A binder for the FHA domain-containing protein from Chloroflexota faced a mixed chemical problem. The site lay mostly on β-strands, where isoleucine, valine and methionine side chains sat among charged ones. Covering such a surface means shielding hydrocarbon from water while leaving the charges either solvated or paired.

Target sequence: MSEDNMTNQSDRPTELYDPNVHGAGARGGRRKTEVLEPKGPRIIAMLVGVEGAPGVAGHIFRLSTVAGTSIGRDYENDIVLDEPAVSGQHAKVKLDEVEKGRLQFFIQDLASENGTVVNGQKIIKHYLTENDRITLGRATLVFKIIDDTPGA

Starting minibinder, 72 residues: SLKLFIFILIVELNKENGGIPIDEYFKKIDKFLEEIVELTKGMSEEEKEEYARKKAKEFYKKIREEYLKKQQ

Predicted complex (target, then binder):
């Protein structure tokens, strides 16, 4: 008679944070609809501003798990760094499936004038690990992950 | 997410208080986040937020004092 919800239990090892839920205060739950919580790892990824551009120090830039996150001086970028040594479209960060069931962010330089530096080394494409220091022009950001997976 | 809420709060406290190199403390912050999650099991969401906010302020004050001591 009843079918269980087996379709999603074990097939997706990573359930990444939905940026649409992050907005100014969570607004869910006013209706009596039961919300089914996804099971599996929950990873929240961000770039934390350190220095080198106006408004960057201490700013937290959430990273998209779907569309990618563009970084550059031009206002159409998702992360805008108002710093002359940053190219208009400087770099992008995107989530990639590097192996079956394993997701990892990478940063890719978009042929920027001054390059993208990670941990002191200029890169074209680099898979990010937590605490990687990223320099674009004079601006420095740090890659941070918060593992929000329910405890075992 | 409680961890994200706390992390953002600590980073904001750092911006308000002259800005220590907070990224050098990320490992201590991670350990603190795990501790708060454990200590708040069984609390309502409102109770978790209230408790976490109080403890985050205490934690930040502690690491800021630690940093300033090392500069002397």
């Amino acid at each position: 008679m009843s079918e269980d919800n087996m379709t999603n239990q074990s097939d997706r090892p990573t359930e990444l944070y939905d940026p649409n839920v992050h907005g100014a205060g969570a607004r869910g739950g006013r209706r009596k609809t039961e919300v089914l919580e996804p099971k599996g790892p929950r990873i929240i990824a961000m770039l934390v501003g350190v220095e080198g551009a106006p408004g960057v120090a201490g700013h937290i830039f959430r990273l998209s798990t779907v569309a990618g996150t563009s970084i550059g001086r031009d206002y159409e970028n998702d992360i805008v760094l108002d710093e002359p040594a940053v190219s208009g479209q400087h770099a992008k960060v995107k989530l990639d499936e590097v192996e079956k069931g394993r997701l990892q962010f990478f940063i890719q330089d978009l042929a920027s004038e001054n390059g993208t530096v990670v941990n002191g080394q200029k890169i074209i494409k680099h898979y990010l690990t937590e605490n990687d220091r990223i320099t674009l022009g004079r601006a420095t950001l740090v890659f941070k992950i918060i593992d929000d997976t329910p405890g075992a | 997410s409680l961890k994200l809420f706390i992390f953002i709060l600590i980073v904001e406290l750092n911006k308000e208080n002259g800005g220590i190199p907070i990224d050098e403390y990320f490992k201590k912050i991670d350990k603190f986040l795990e501790e708060i999650v454990e200590l708040t099991k069984g609390m309502s969401e409102e109770e978790k937020e209230e408790y976490a906010r109080k403890k985050a302020k205490e934690f930040y004050k502690k690491i800021r004092e630690e940093y300033l001591k090392k500069q002397q």

The starting binder made its contacts mainly through two helices. On helix 1, L4, F7, I8 and V11 faced a patch that included the target's I44, M46 and I60. On helix 2, F26 lay against the target's V48, V142 and K144, while D23 and D30 formed salt bridges with the target's R133 and K144, respectively.

All structures and effects described here came from computation, with nothing measured experimentally. Each step introduced mutations into the template, meaning the best binder design up to that point.

## Step 1: position 23

Mutating D to E at position 23 was predicted to stabilize the complex. This helix 2 residue kept its salt bridge to the target's R133 and its contact with V142, and now also reached the target's V50. Glutamate is one methylene longer than aspartate, which probably let it cover more nonpolar surface without giving up the charge pair. E23 entered the template.

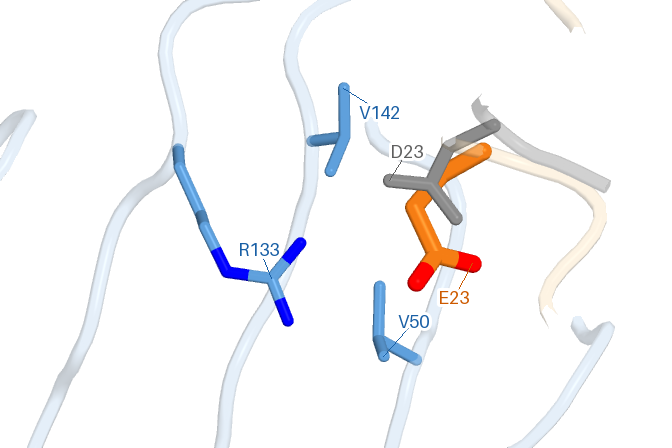
D to E at position 23, with the old side chain in gray, the new one in orange and target residues V50, R133 and V142 in blue. These views use one predicted model apiece and draw its polar contacts as dashes; some don't hold up in repeat predictions, and the text doesn't count them.

## Step 2: positions 8, 27 and 39

With I to R at position 8, K to G at position 27 and L to E at position 39, the modelled interaction got stronger. I8 had only grazed the target's I60, whereas R8 rested against it, plausibly using the hydrocarbon stretch of its side chain. On helix 2, position 27 lost a marginal contact with the target's N131, and position 39 stayed off the interface. The gain could not be assigned to one mutation, and all three were carried forward.

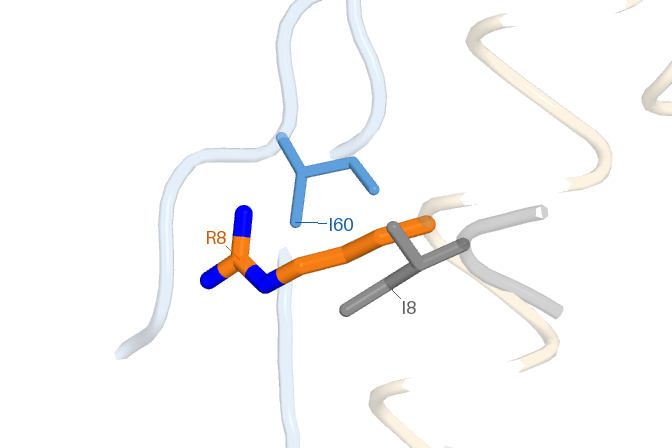
I to R at position 8, beside the target's I60.

## Step 3: positions 33 and 34

Combining L to G at position 33 with E to D at position 34 was predicted to be severely damaging. L33 had leaned on the target's I146 and E34 had brushed its D147, but the variant could not be placed reliably. Glycine removes the nonpolar side chain, and both replacements favor helices less, so either packing or helix 2 itself may have suffered. The template was kept.

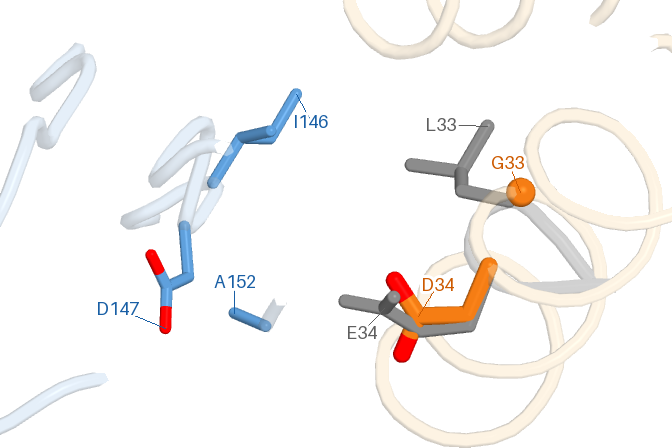
L to G at position 33 and E to D at position 34, laid onto the earlier pose near target I146, D147 and A152.

## Step 4: position 3

The single mutation K to L at position 3 was predicted to destabilize the complex greatly. K3, early in helix 1, had lain against the target's I146 and hydrogen-bonded to the backbone of its D147. With leucine, no trustworthy arrangement emerged. A leucine side chain cannot donate a hydrogen bond, which suggested that nonpolar contact alone was insufficient here. K3 stayed.

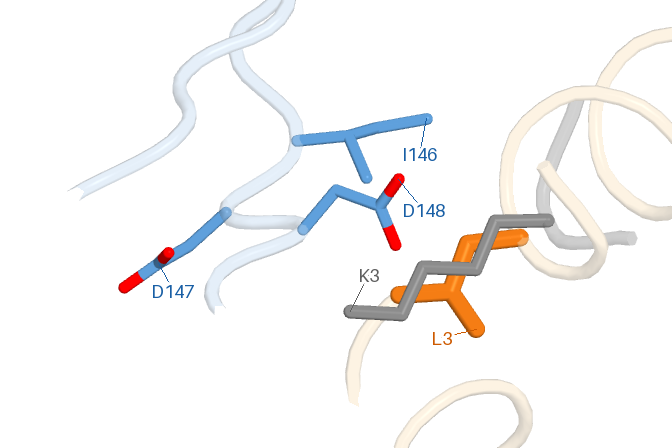
K to L at position 3, with target I146, D147 and D148.

## Step 5: positions 4 and 56

Together, L to F at position 4 and A to S at position 56 were predicted to be advantageous. Where L4 had contacted only the target's I44, F4 spanned I44, M46 and I60. Position 56, in helix 3, had no lasting target contact in either form. The broad aromatic ring was therefore the likelier cause, although it was not tested alone. Both mutations joined the template.

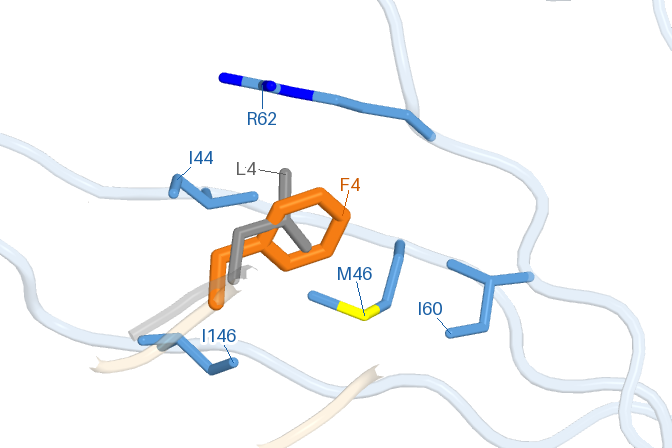
L to F at position 4, among target I44, M46, I60, R62 and I146.

## Step 6: positions 4, 7 and 11

After F to Y at position 4, F to L at position 7 and V to L at position 11, the modelled interaction got much weaker. Y4 added the target's R62 to its contacts, but L7 retained only target M46 and I146, losing V48, I60 and K144. L11 traded the target's G58 for V48.

Elsewhere, binder I22 gained target V50, while K15 lost target G58 and E23 lost target V50 and V142. The combination seemed to disturb the fit of both helices, and it was discarded.

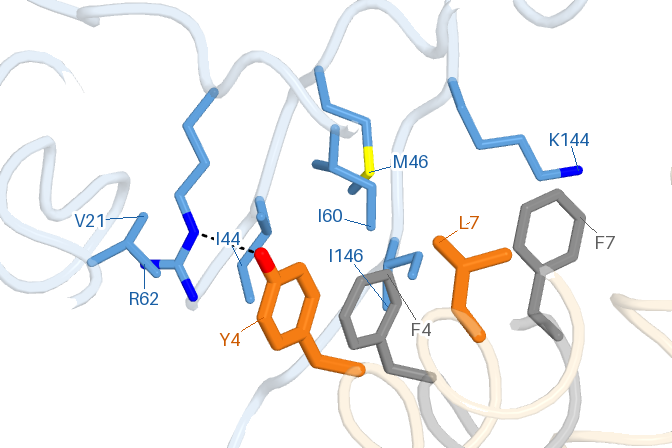
F to Y at position 4 and F to L at position 7, with target residues including I44, M46, I60, R62 and I146.

## Step 7: position 4

On its own, F to H at position 4 was predicted to be highly damaging. Histidine still touched the target's I44 but no longer reached M46 or I60. Its smaller, more polar ring was probably a poor match for this hydrophobic patch, so aromatic character alone did not appear sufficient. The template retained F4.

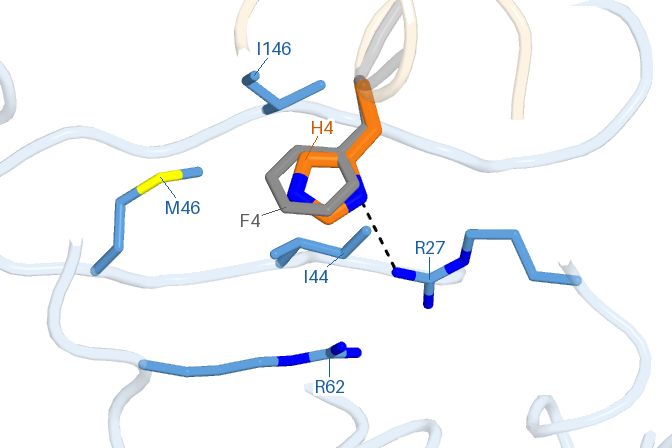
F to H at position 4, with the old binder laid onto the new pose near target R27, I44, M46, R62 and I146.

## Step 8: positions 7 and 23

Pairing F to L at position 7 with E to M at position 23 was predicted to destabilize the complex severely. No dependable binding geometry remained. F7 had covered the target's M46, V48, I60, K144 and I146, and E23 had paired with its R133. Shrinking the first and neutralizing the second could each have contributed, and neither mutation was kept.

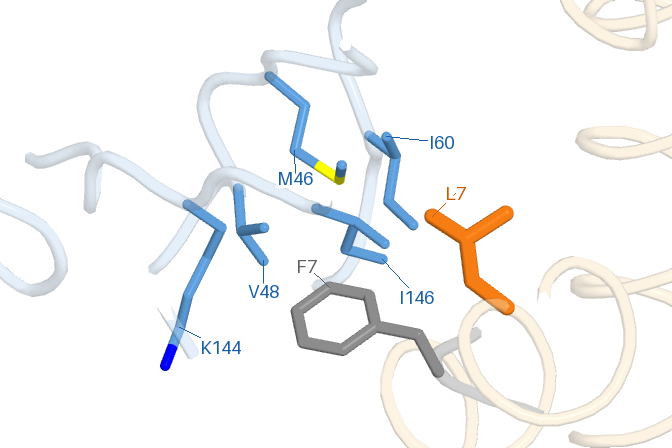
F to L at position 7, with target M46, V48, I60, K144 and I146.

## Step 9: positions 1, 4 and 7

S to N at position 1, with F to L at both positions 4 and 7, made the modelled interaction far weaker. N1 kept the hydrogen bond to target D148, touched target I44 and bonded to the backbone of target D147, a bond that K3 lost. L4 exchanged target I60 for I146, L7 retained only target I60, and E23 came away from target V142. Leucines apparently could not fill the space of the rings, though the effects were not separated. The template stood.

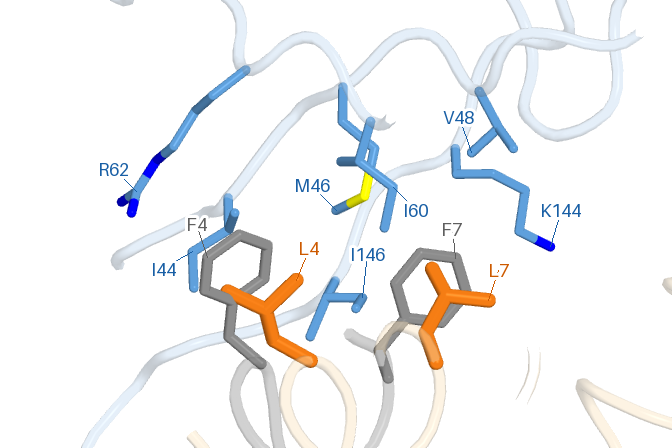
F to L at positions 4 and 7, with target residues including I44, M46, V48, I60 and I146.

## Step 10: positions 15 and 26

K to Y at position 15 and F to K at position 26 were jointly predicted to be very damaging. K15 had contacted the target's G58, and F26 its V48, V142 and K144; the variant had no credible placement. Putting lysine beside two valines and another lysine plausibly cost hydrophobic packing and added repulsion, although the tyrosine may have contributed too. Both were dropped.

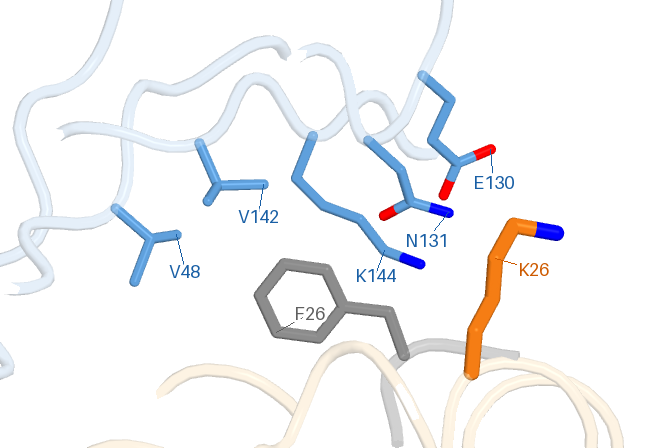
F to K at position 26, with target V48, E130, N131, V142 and K144.

## Step 11: positions 4, 15 and 23

The combination of F to Y at position 4, K to A at position 15 and E to D at position 23 was predicted to destabilize the complex. Y4 contacted the target's R62 in place of I60, and A15 only skimmed the target's A57 and G58. D23 kept its salt bridge but lost target V50, reversing step 1. Several small packing losses may have added up, and the template was unchanged.

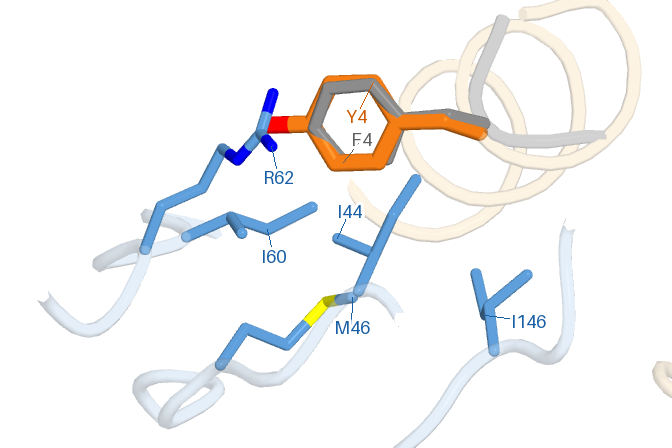
F to Y at position 4, with target I44, M46, I60, R62 and I146.

## Step 12: position 33

With L to Y at position 33, the modelled interaction got much weaker. Leucine had sat against the target's I146, but the tyrosine variant could not be docked with confidence. Read alongside the glycine in step 3, this suggested a space suited to a medium-sized aliphatic side chain. L33 was retained.

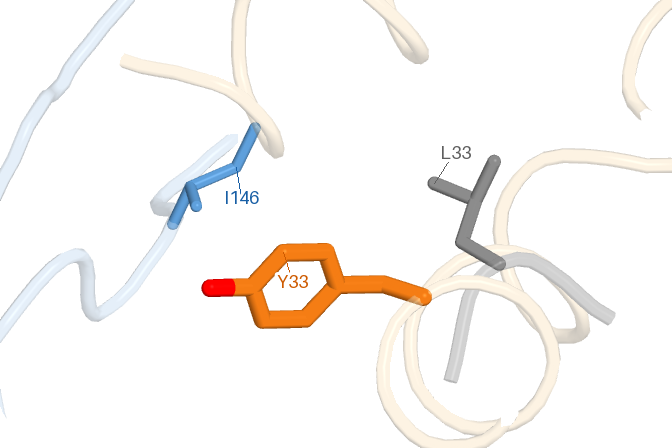
L to Y at position 33, beside the target's I146.

## Step 13: positions 4, 8 and 23

Introducing F to I at position 4, R to Q at position 8 and E to A at position 23 was predicted to be severely damaging. The mutations removed the ring over target I44, M46 and I60, shortened another neighbor of I60, and took away the charge partner of target R133. Without a reliable model of the complex, the contacts could not show which mattered most. None was adopted.

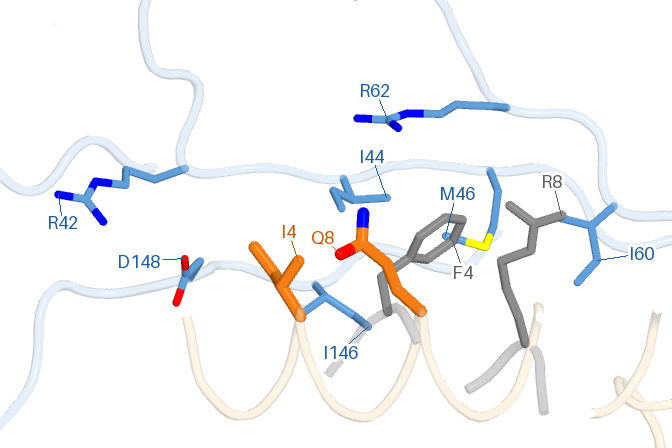
F to I at position 4 and R to Q at position 8, with target residues including I44, M46, I60 and R62.

## Step 14: position 34

Mutating E to M at position 34 was predicted to destabilize the complex sharply. E34 had made only a glancing contact with the target's A152, and M34 made no persistent one. Yet F4 and R8 both lost target I60, and E23 lost target V50. The local contacts did not explain these distant losses. E34 remained in the template.

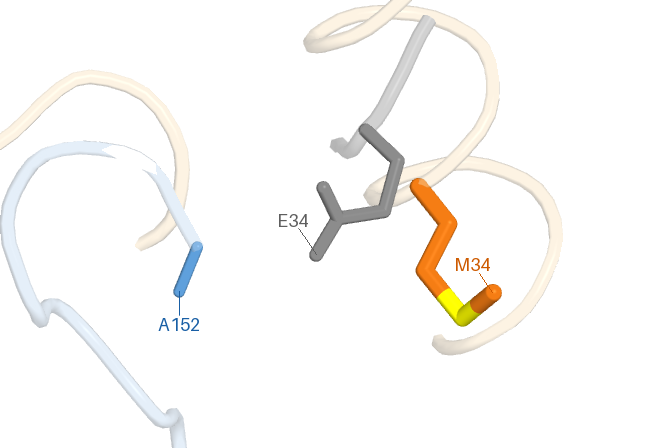
E to M at position 34, near the target's A152.

## Step 15: position 23

The charge reversal E to R at position 23 left the modelled interaction far weaker. R23 kept none of glutamate's contacts with the target's V50, R133 and V142, and the binder shifted on the surface. Replacing a salt bridge with two positive charges facing each other was the likely cause. The mutation was rejected.

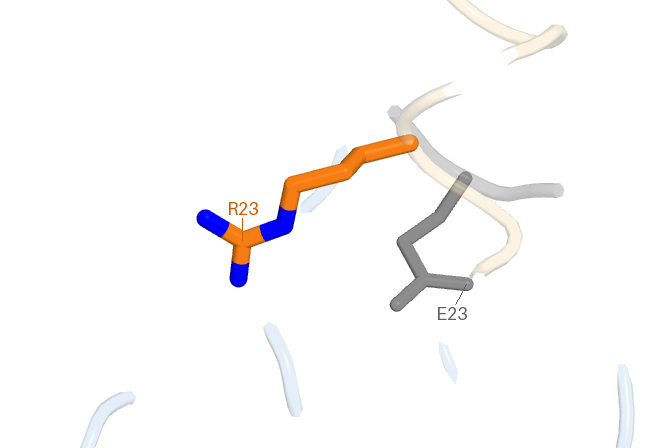
E to R at position 23, with the old binder laid onto the new pose and no target residue close enough to draw.

## Step 16: position 8

R to M at position 8 was predicted to be strongly damaging. Methionine still met the target's I60, but its helix 1 neighbors each gave something up: F4 lost target I60, F7 lost target V48 and V11 lost target G58. Arginine may have helped to seat the helix, although its own contact did not reveal how. R8 stayed.

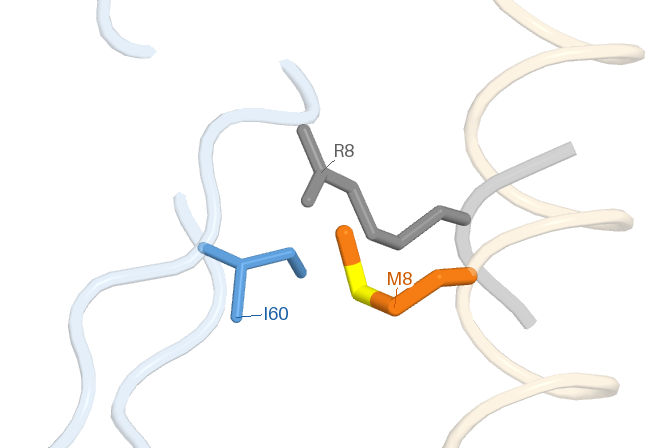
R to M at position 8, beside the target's I60.

## Step 17: positions 8 and 23

With R to Q at position 8 and E to A at position 23, the modelled interaction got weaker. Q8 maintained contact with the target's I60, while A23 hardly reached target R133 and V142 and could form no salt bridge, a likely source of the loss. The template was kept. Step 13 had differed only in also carrying I4 and had fared much worse, which supported the value of F4.

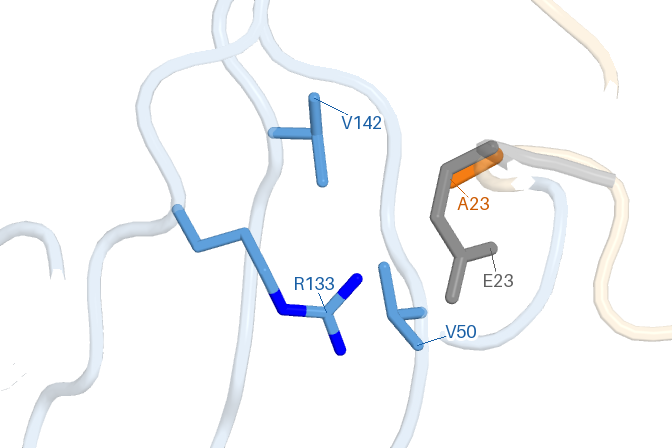
E to A at position 23, with target V50, R133 and V142.

## Step 18: positions 1 and 23

S to T at position 1 plus E to P at position 23 was predicted to destabilize the complex greatly. T1 preserved the hydrogen bond to target D148 and added target I44, and K3 gained contact with D148. However, P23 retained only target V142, and F4 lost target I60. Proline lacks both a charge and a backbone NH, so it may have distorted helix 2 besides removing the salt bridge. Neither mutation was carried forward.

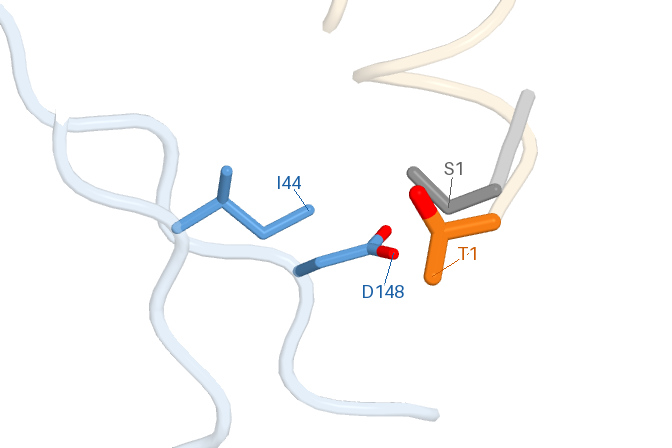
S to T at position 1, with target I44 and D148.

## Step 19: positions 23 and 33

Together, E to T at position 23 and L to W at position 33 were predicted to be highly damaging. No convincing bound arrangement was found. Threonine could not replace the salt bridge to the target's R133, and tryptophan was perhaps too bulky beside the target's I146, consistent with the tyrosine in step 12. The template was left as it was.

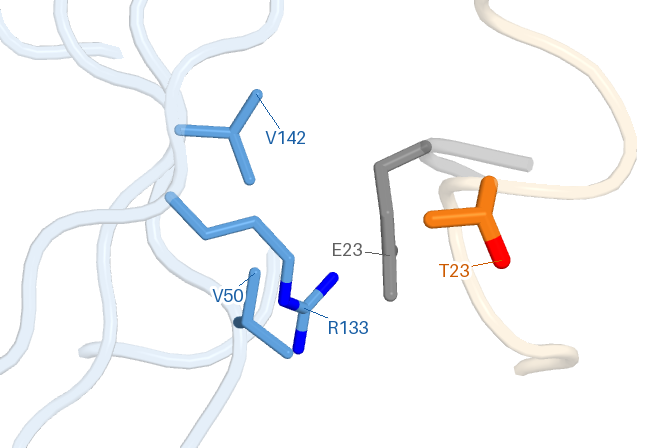
E to T at position 23, laid onto the earlier pose with target V50, R133 and V142.

## The resulting design and the target's preferences

The best design was the template from step 5, predicted to form a much more stable complex than the starting binder. It carried F4, R8, E23, G27, E39 and S56.

Final sequence: SLKFFIFRLIVELNKENGGIPIEEYFGKIDKFLEEIVEETKGMSEEEKEEYARKKSKEFYKKIREEYLKKQQ

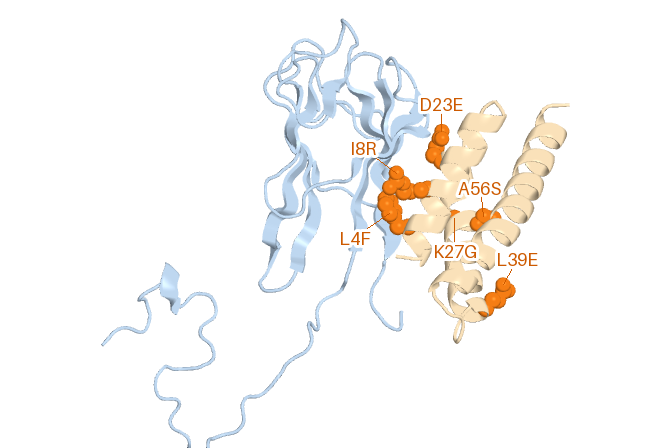
The whole final complex, with the target in pale blue, the binder in pale orange and the side chains that differ from the start as orange spheres.

The predictions favored a hydrophobic center built on phenylalanines at binder positions 4, 7 and 26, spread over the target's I44, M46, V48, I60, V142 and I146. The evidence was most direct at position 4, since 7 and 26 changed only alongside other mutations. Around that center, the favored binder had aliphatic V11 and L33, with the long side chain of R8 against target I60.

At the edges, the predictions favored polar partners. Position 23 did best with glutamate, which both paired with target R133 and reached target V50. K3 supplied a hydrogen bond to the target's backbone, and D30, which was never varied, paired with target K144.

The computed results argued against smaller or more polar replacements for the phenylalanines, glycine or large rings at position 33, and a neutral or positive residue at position 23. They also argued against adding hydrophobicity indiscriminately: nonpolar replacements for the binder's K3, R8 and E34 each greatly weakened the modelled interaction, even where the original residue had scarcely met the target.